Designing a minibinder against a methylated-DNA--protein-cysteine methyltransferase

How does a protein grip a surface that offers so little to hold? This site was rich in alanine and proline, whose compact side chains form no hydrogen bonds, and among them lay charged residues that are costly to take out of water. It belonged to the methylated-DNA--protein-cysteine methyltransferase of Alphaproteobacteria, a DNA repair enzyme.

The target sequence: MRGRCGGPFFVKGGPVFPPLIRPSGPPSPARGEGRNYRADSRARLGDHRPMPRPAHLFLDRAPSPLGDLLIVTDETGLLRAVDFHDFEPRLRRLARLHYGDLVLETGPAPAAIKAAFARYFAGDLAALVSLAWATNGTPFQQAVWTALTQIPAGQTITYSELARRAGRPLAIRAAGAANGANPLSLVAPCHRVIGTDGALTGYAGGIDRKRWLLAHEGAL

The starting minibinder, 89 residues long: SEEERQREAFLKDMAKLIEELRKVGKKLEKAVKKGKIKSKQARKQMKEIVEAKKKKLLKKHPPEFHETITVTLSAILEVLQKKLKKAQQ

The predicted pose of the binder on its target:
Amino acid sequence: MRGRCGGPFFVKGGPVFPPLIRPSGPPSPARGEGRNYRADSRARLGDHRPMPRPAHLFLDRAPSPLGDLLIVTDETGLLRAVDFHDFEPRLRRLARLHYGDLVLETGPAPAAIKAAFARYFAGDLAALVSLAWATNGTPFQQAVWTALTQIPAGQTITYSELARRAGRPLAIRAAGAANGANPLSLVAPCHRVIGTDGALTGYAGGIDRKRWLLAHEGAL
Amino acid sequence: SEEERQREAFLKDMAKLIEELRKVGKKLEKAVKKGKIKSKQARKQMKEIVEAKKKKLLKKHPPEFHETITVTLSAILEVLQKKLKKAQQ
Repeated sequence: MRGRCGGPFFVKGGPVFPPLIRPSGPPSPARGEGRNYRADSRARLGDHRPMPRPAHLFLDRAPSPLGDLLIVTDETGLLRAVDFHDFEPRLRRLARLHYGDLVLETGPAPAAIKAAFARYFAGDLAALVSLAWATNGTPFQQAVWTALTQIPAGQTITYSELARRAGRPLAIRAAGAANGANPLSLVAPCHRVIGTDGALTGYAGGIDRKRWLLAHEGAL
Repeated sequence: SEEERQREAFLKDMAKLIEELRKVGKKLEKAVKKGKIKSKQARKQMKEIVEAKKKKLLKKHPPEFHETITVTLSAILEVLQKKLKKAQQ
């Protein structure tokens, strides 16, 4: 079933839903013990704090060896979507679904974001980790996408392990669906999730792009 | 429109340059690892190539792309310089 539609997305504070929420509170399942990581922009905003609806969305394009990237940022410069040029109709439909009548305006993304992609393709495989982003996904989708950002370049995990890291170890199909619905190509590295037999099936950008990215990262 | 044509030309030039710089960087890195050139000389050559390409892009493309050109090429050069420095043991 699709998540919430039509309005500002609603994010309940607190833990991702499992039926196992303990009556006695453990320490919050921290988004990490650390502080001040530029790479973990989500910790700065707090997990339970609702994200304000953006006032403007800007669509820019950046070059890559895999075809032009589509980059959506809001009026504060926060990254909202990344995809390849051949998925522009999908990206525009999703923006309408999640942000209503808010139009994707042609406008520049911050140069630092475009430079981060250039650094990544030049071989700085951790360059995208520091990018600040926000999404409008369900709490489970956001847990999956957050877990994706924690897979280092050069490593892969299975869909079963992704579900476990997202807090719902039995929801393997749902984790796979959330992985395929990733709004932040490259930044949330869904290409690093593979089948248990090593199969590369199930990449929205195409198998050739997935193979290229894994090879670039030294995981093949 | 004219703005769309200018953007398409810019993106095409940048994509070509990014791929060219990746290839040159790998070639120089390999040469440093094999001892055919010292890291300092390879880094100097890389910087000269990037600066020449930057000047060409700044001349060809309108000012609205100039910040992106400058920041992107500086970022690429920094990555490639670090790789060339590490290639020499």

On the target, the site joined a strand and loop, running from Arg61 to Asp68, with a mostly helical stretch from Ala111 to Asp124. The binder faced it with helices 1 and 3. Every structure and every effect on binding was computed rather than measured. Each trial made one substitution in the best design so far, which I'll call the reference.

Trial 1. With the binder's glutamate 78 changed to isoleucine, its predicted hold on the target was far weaker. From helix 3, Glu78 had formed a salt bridge with the target's Arg119, whereas the uncharged isoleucine found no lasting partner. Losing that charge pairing was the likely cost, and the starting design remained the reference.

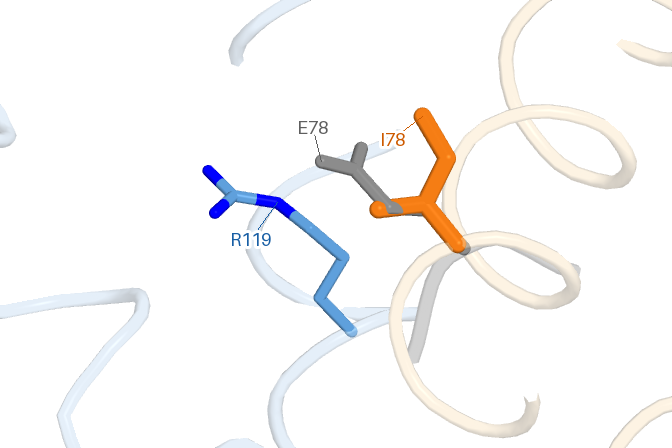
Glutamate 78 to isoleucine beside the target's Arg119, with the old side chain in gray, the new one in orange and the target residue in blue. Only one of the repeated predictions is pictured each time, with dashes for its possible hydrogen bonds; the text follows the consensus of the predictions, so the two can differ.

Trial 2. What happened to predicted binding with arginine 7 to methionine was that it fell sharply. Arg7, on helix 1, had only grazed the target's Asp60 and Arg61, yet the variant could not be placed on the target with confidence. Such faint contacts did not explain so large a loss. Arginine stayed.

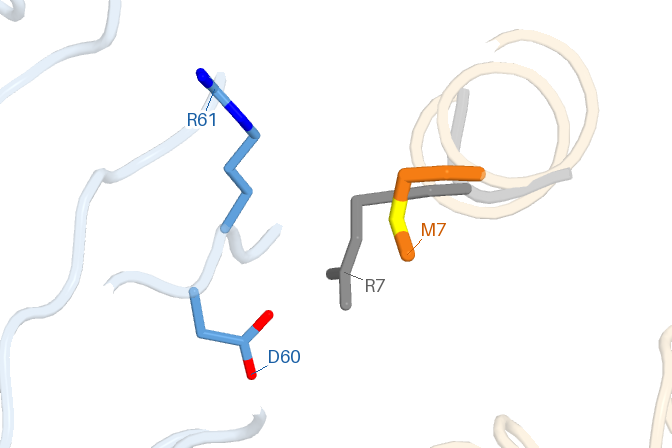
Arginine 7 to methionine, overlaid on the reference pose, with the target's Asp60 and Arg61.

Trial 3. In comparison to the reference, the binder carrying methionine 14 to phenylalanine showed a large loss of computed affinity. Met14, on helix 1, had rested against the target's Pro63, and the variant had no reliable bound arrangement. Perhaps a flexible chain could fit around that proline where a rigid ring could not. Methionine was kept.

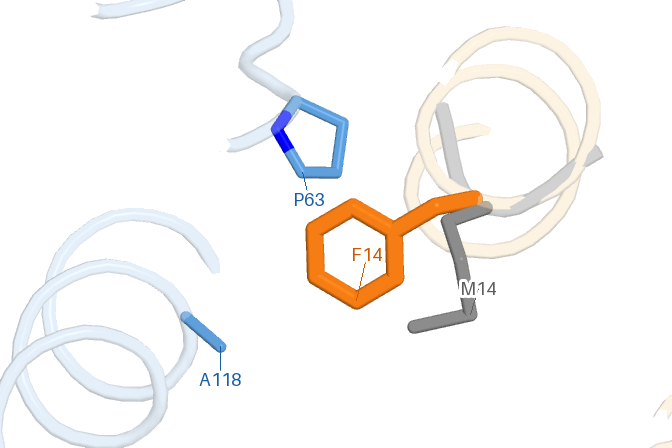
Methionine 14 to phenylalanine, overlaid on the reference pose, with the target's Pro63 and Ala118.

Trial 4. With the reference as the baseline, alanine 75 to tyrosine greatly lowered predicted affinity. Ala75, on helix 3, had sat against the target's Arg119, and with tyrosine the binder's placement became uncertain. Where a methyl group already reaches the target, there is probably little room for a phenol ring. Alanine remained.

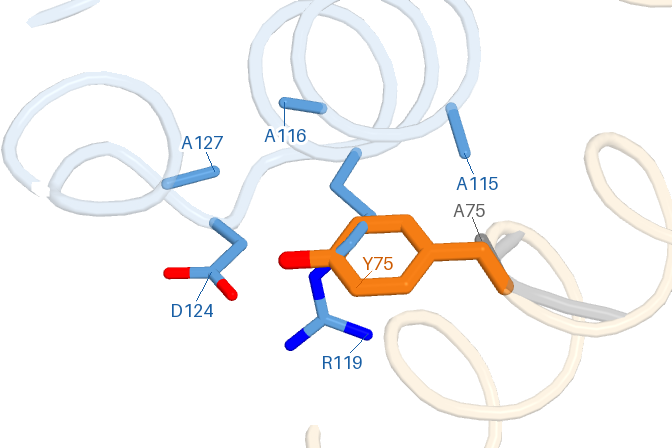
Alanine 75 to tyrosine, overlaid on the reference pose, with the target's Ala115, Ala116, Arg119, Asp124 and Ala127.

Trial 5. Versus the reference, the valine 71 to tyrosine variant was predicted to bind far worse. Val71, a turn away from Ala75 on helix 3, had touched the target's Ala111. No convincing complex emerged with tyrosine, again suggesting that the binder and target helices lay too close for a large ring. Valine was retained.

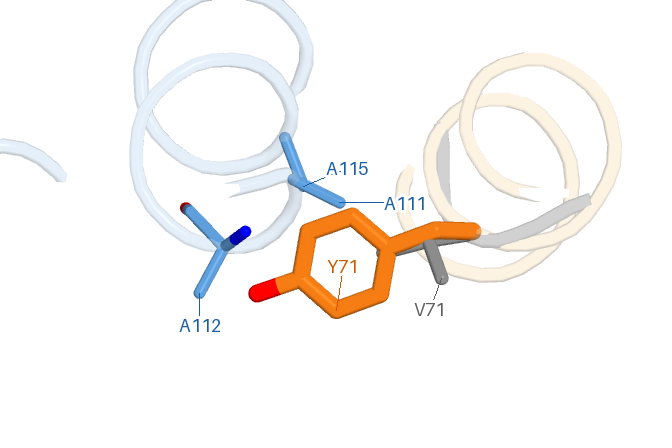
Valine 71 to tyrosine, overlaid on the reference pose, with the target's Ala111, Ala112 and Ala115.

Trial 6. Let's talk about glutamate 19 to isoleucine. It helped predicted binding. On helix 1, Glu19 had scarcely reached the target's Pro65, while isoleucine settled against it, plausibly because a hydrocarbon suits a proline ring better than a carboxylate does. Elsewhere, the binder's Val71 gained contact with the target's Ala115, and its Ile76 lost contact with the target's Ala118. This variant became the reference.

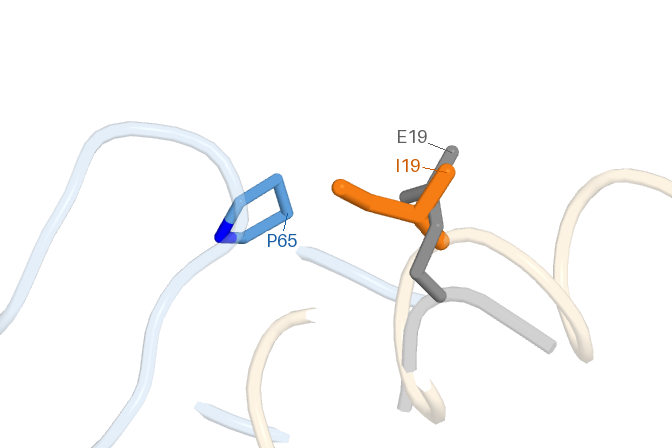
Glutamate 19 to isoleucine, with the target's Pro65.

Trial 7. In the isoleucine 18 to phenylalanine variant, the binder's modelled hold on the target was stronger. Ile18, on helix 1, had touched the target's Pro63 and Pro65. The ring kept both and added Ser64, Ala118 and Phe121, so it probably helped by spanning the target's loop and helix. The binder's Ala15 and Thr68 also picked up the target's Pro65 and Pro63, respectively, while its Leu11, Ile19 and Val71 let go of the target's Ala62, Pro65 and Ala111. Phe18 joined Ile19 in the reference.

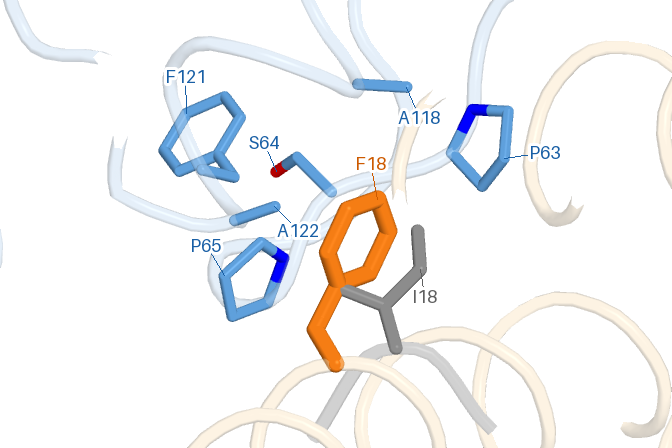
Isoleucine 18 to phenylalanine, with the target's Pro63, Ser64, Pro65, Ala118, Phe121 and Ala122.

Trial 8. What happened to computed binding with arginine 22 to histidine was that it roughly stayed put. Arg22, on helix 1, had leaned on the target's Ala122 and hydrogen-bonded to its His216. Histidine held no persistent contact, which suggested that those interactions contributed little overall. The reference kept arginine.

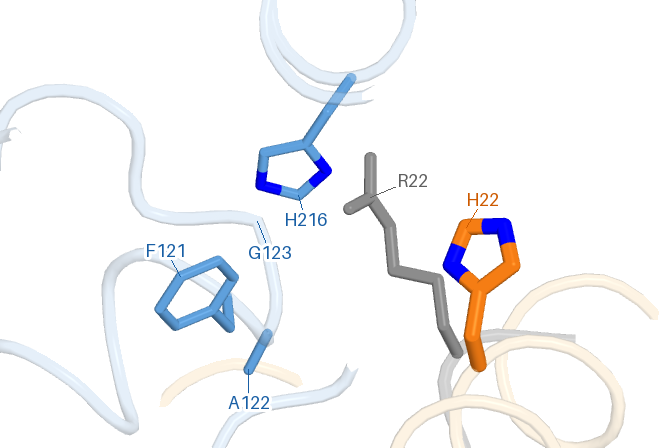
Arginine 22 to histidine, with the target's Phe121, Ala122, Gly123 and His216.

Trial 9. Compared with the reference, the binder carrying threonine 72 to lysine showed a steep loss of predicted affinity. Thr72, on helix 3, had nestled against the target's Ala118, and the variant could not be positioned reliably. A long, charged side chain presumably found neither room nor enough water at this nonpolar spot. Threonine stayed.

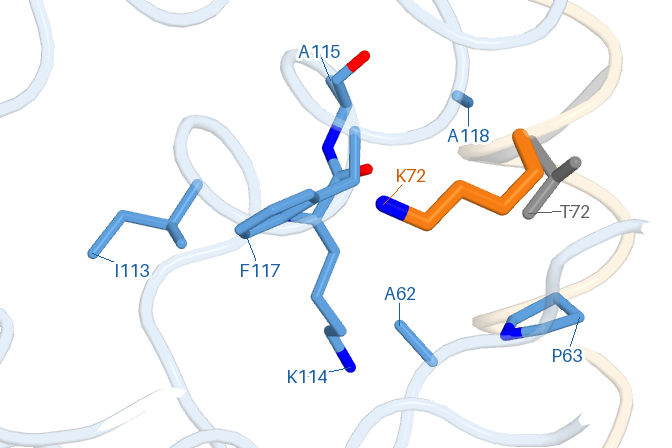
Threonine 72 to lysine, overlaid on the reference pose, with target residues including Pro63, Lys114, Phe117 and Ala118.

Trial 10. Taking the reference as the baseline, lysine 86 to glutamate kept expected affinity about level. Neither side chain made a lasting contact with the target from this position near the end of helix 3, which probably explained why even a charge reversal mattered so little. It was not carried forward.

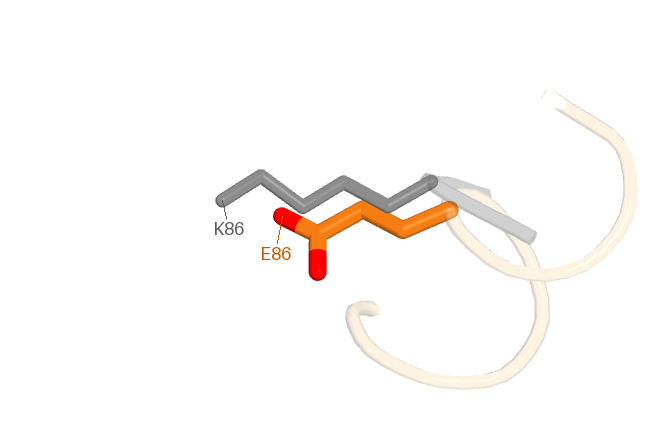
Lysine 86 to glutamate, with no target residue near enough to be drawn.

Trial 11. Versus the reference, the arginine 22 to phenylalanine variant was modelled as binding far worse. Arginine's contacts with the target's Ala122 and His216 gave way to a complex of doubtful geometry. Histidine had shed those contacts without evident cost, so the trouble more likely came from the larger, wholly nonpolar ring. The reference stood.

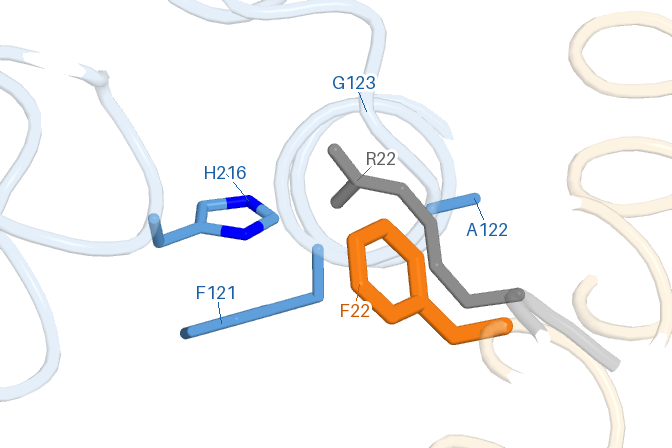
Arginine 22 to phenylalanine, with the target's Phe121, Ala122, Gly123 and His216.

Trial 12. Let's turn to arginine 7 to aspartate. It badly hurt predicted binding. In this reference, Arg7 lay against the target's Arg61, despite their like charges, and formed a salt bridge with the target's Asp68. Aspartate maintained no contact. A short acid could not replace that bridge and may have been repelled by Asp68, so arginine remained.

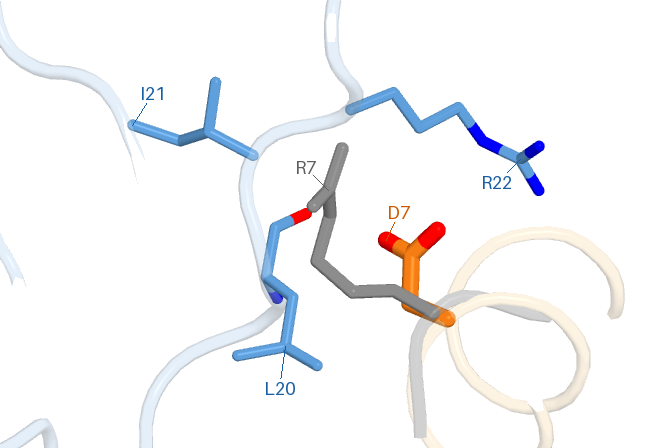
The binder's arginine 7 to aspartate, with the earlier binder laid onto the new pose and the target's Leu20, Ile21 and Arg22 drawn.

Trial 13. In the leucine 11 to phenylalanine variant, the binder's computed hold on the target was stronger. By now Leu11, on helix 1, touched only the target's Asp68. Phenylalanine covered Arg61, Ala62 and Pro63 as well, contacts that leucine had made in the starting design. Its broad face seemingly reached across this strand and loop more fully. Phe11 entered the reference.

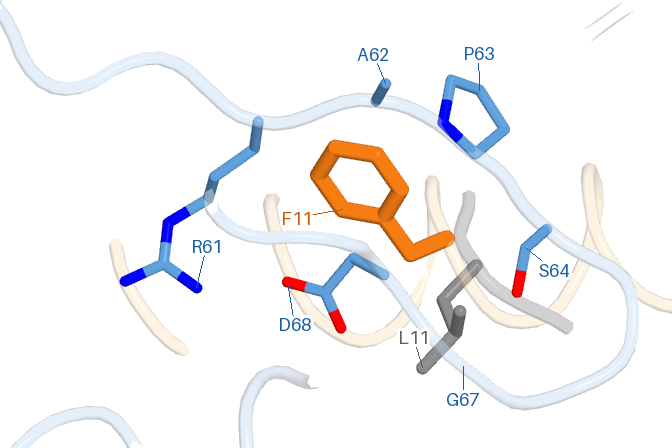
Leucine 11 to phenylalanine, with the target's Arg61, Ala62, Pro63, Ser64, Gly67 and Asp68.

Trial 14. What happened to predicted binding with phenylalanine 11 to glutamate was that it hardly moved. Glutamate gave up the target's Arg61, Ala62 and Pro63 and lay against Gly67, Asp68 and His85, hydrogen-bonding to His85 and to the backbone of Asp68. Those bonds apparently offset both the lost packing and the nearby negative charge of Asp68. With no clear gain, the reference kept phenylalanine.

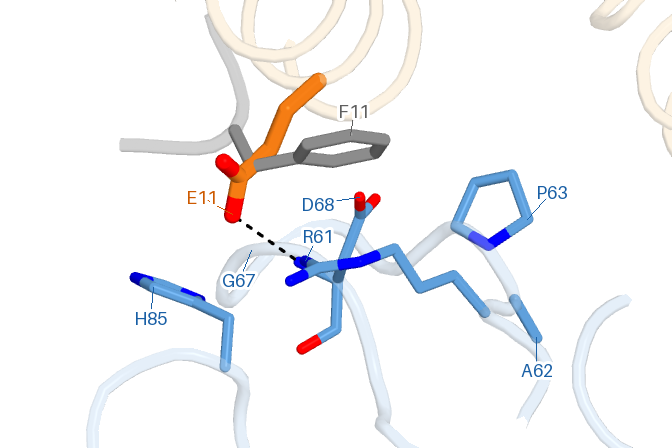
Phenylalanine 11 to glutamate, with the target's Arg61, Ala62, Pro63, Gly67, Asp68 and His85.

Trial 15. In comparison to the reference, the binder carrying arginine 7 to histidine showed essentially no change in modelled affinity. Arg7 still lay against the target's like-charged Arg61 but no longer bridged to its Asp68, and histidine merely brushed Arg61. Less repulsion may have balanced less packing. Arginine stayed. Methionine and aspartate had been tried before Phe11 arrived, so their outcomes were not directly comparable with this one.

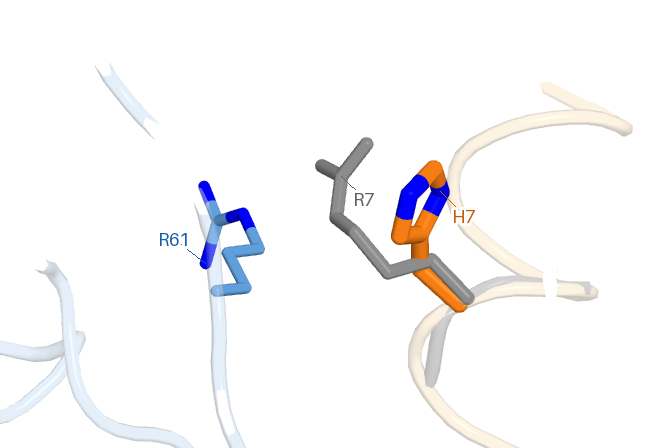
Arginine 7 to histidine, with the target's Arg61.

Trial 16. With the reference as the baseline, arginine 22 to leucine left predicted affinity about where it was. Leucine lost arginine's hydrogen bond, now to the backbone of the target's Ala122, but still touched that residue and added Pro65. The binder's Ile19 regained Pro65, while its Ala15, Thr72 and Lys83 parted from the target's Pro65, Ala118 and Gly123, respectively. The gains and losses appeared to cancel, and leucine was not adopted.

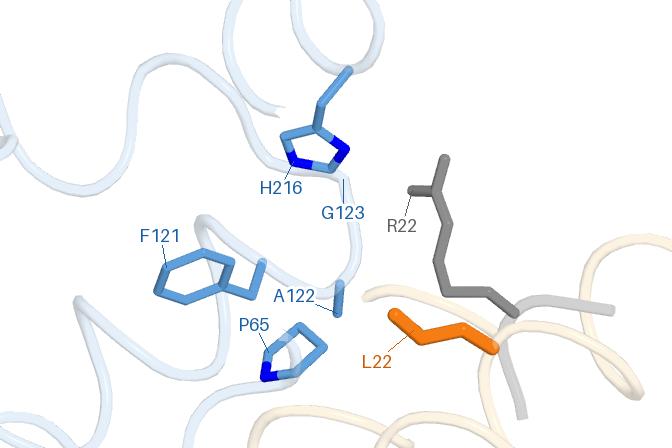
Arginine 22 to leucine, with the target's Pro65, Phe121, Ala122, Gly123 and His216.

Trial 17. Versus the reference, the valine 24 to alanine variant was predicted to bind about equally well. Neither residue steadily engaged the target from this position on helix 1, so trimming the side chain presumably left the interface alone. Valine was kept.

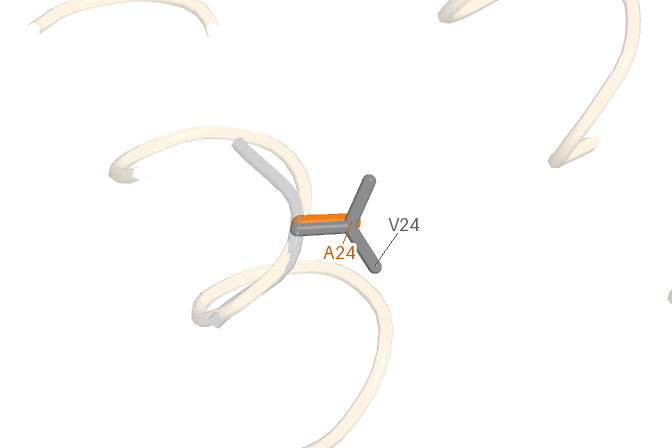
Valine 24 to alanine, with no target residue near enough to be drawn.

The best design overall was the variant from trial 13, which carried Phe11, Phe18 and Ile19. It was predicted to bind far better than the start, and its interface was modelled with confidence.

Its sequence: SEEERQREAFFKDMAKLFIELRKVGKKLEKAVKKGKIKSKQARKQMKEIVEAKKKKLLKKHPPEFHETITVTLSAILEVLQKKLKKAQQ

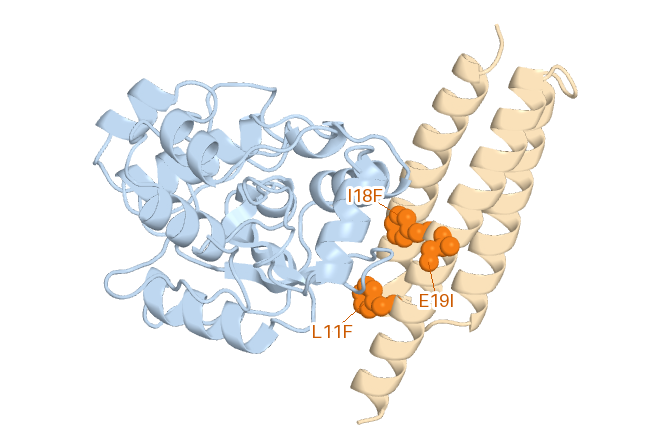
The whole final complex, with the target in pale blue, the binder in pale orange and the side chains that differ from the start as orange spheres.

So what did this target want? On binder helix 1, the predictions favored nonpolar cover for the target's Pro63 and Pro65 loop: phenylalanine at 18 to reach across to the neighboring helix, flexible methionine at 14, and isoleucine over glutamate at 19, although that residue's direct contact did not persist. Position 11 was served about equally by phenylalanine's broad face and glutamate's hydrogen bonds.

On binder helix 3, the predictions favored compact side chains at Val71, Thr72 and Ala75, against the target's Ala115 and Ala118. They also preferred glutamate to isoleucine at 78, though its salt bridge was absent from the final model. The binder's Thr68 hydrogen-bonded to the target's Lys114, and the binder's Ala15, Ile76, Val79 and Lys83 added packing, but none of these was varied.

Binder position 7 accepted arginine or, alongside Phe11, histidine, and position 22 accepted arginine, histidine or leucine. The substitutions at 24 and 86 offered no advantage. What the predictions favored avoiding was methionine or aspartate at 7, phenylalanine at 14 or 22, tyrosine at 71 or 75, and lysine at 72.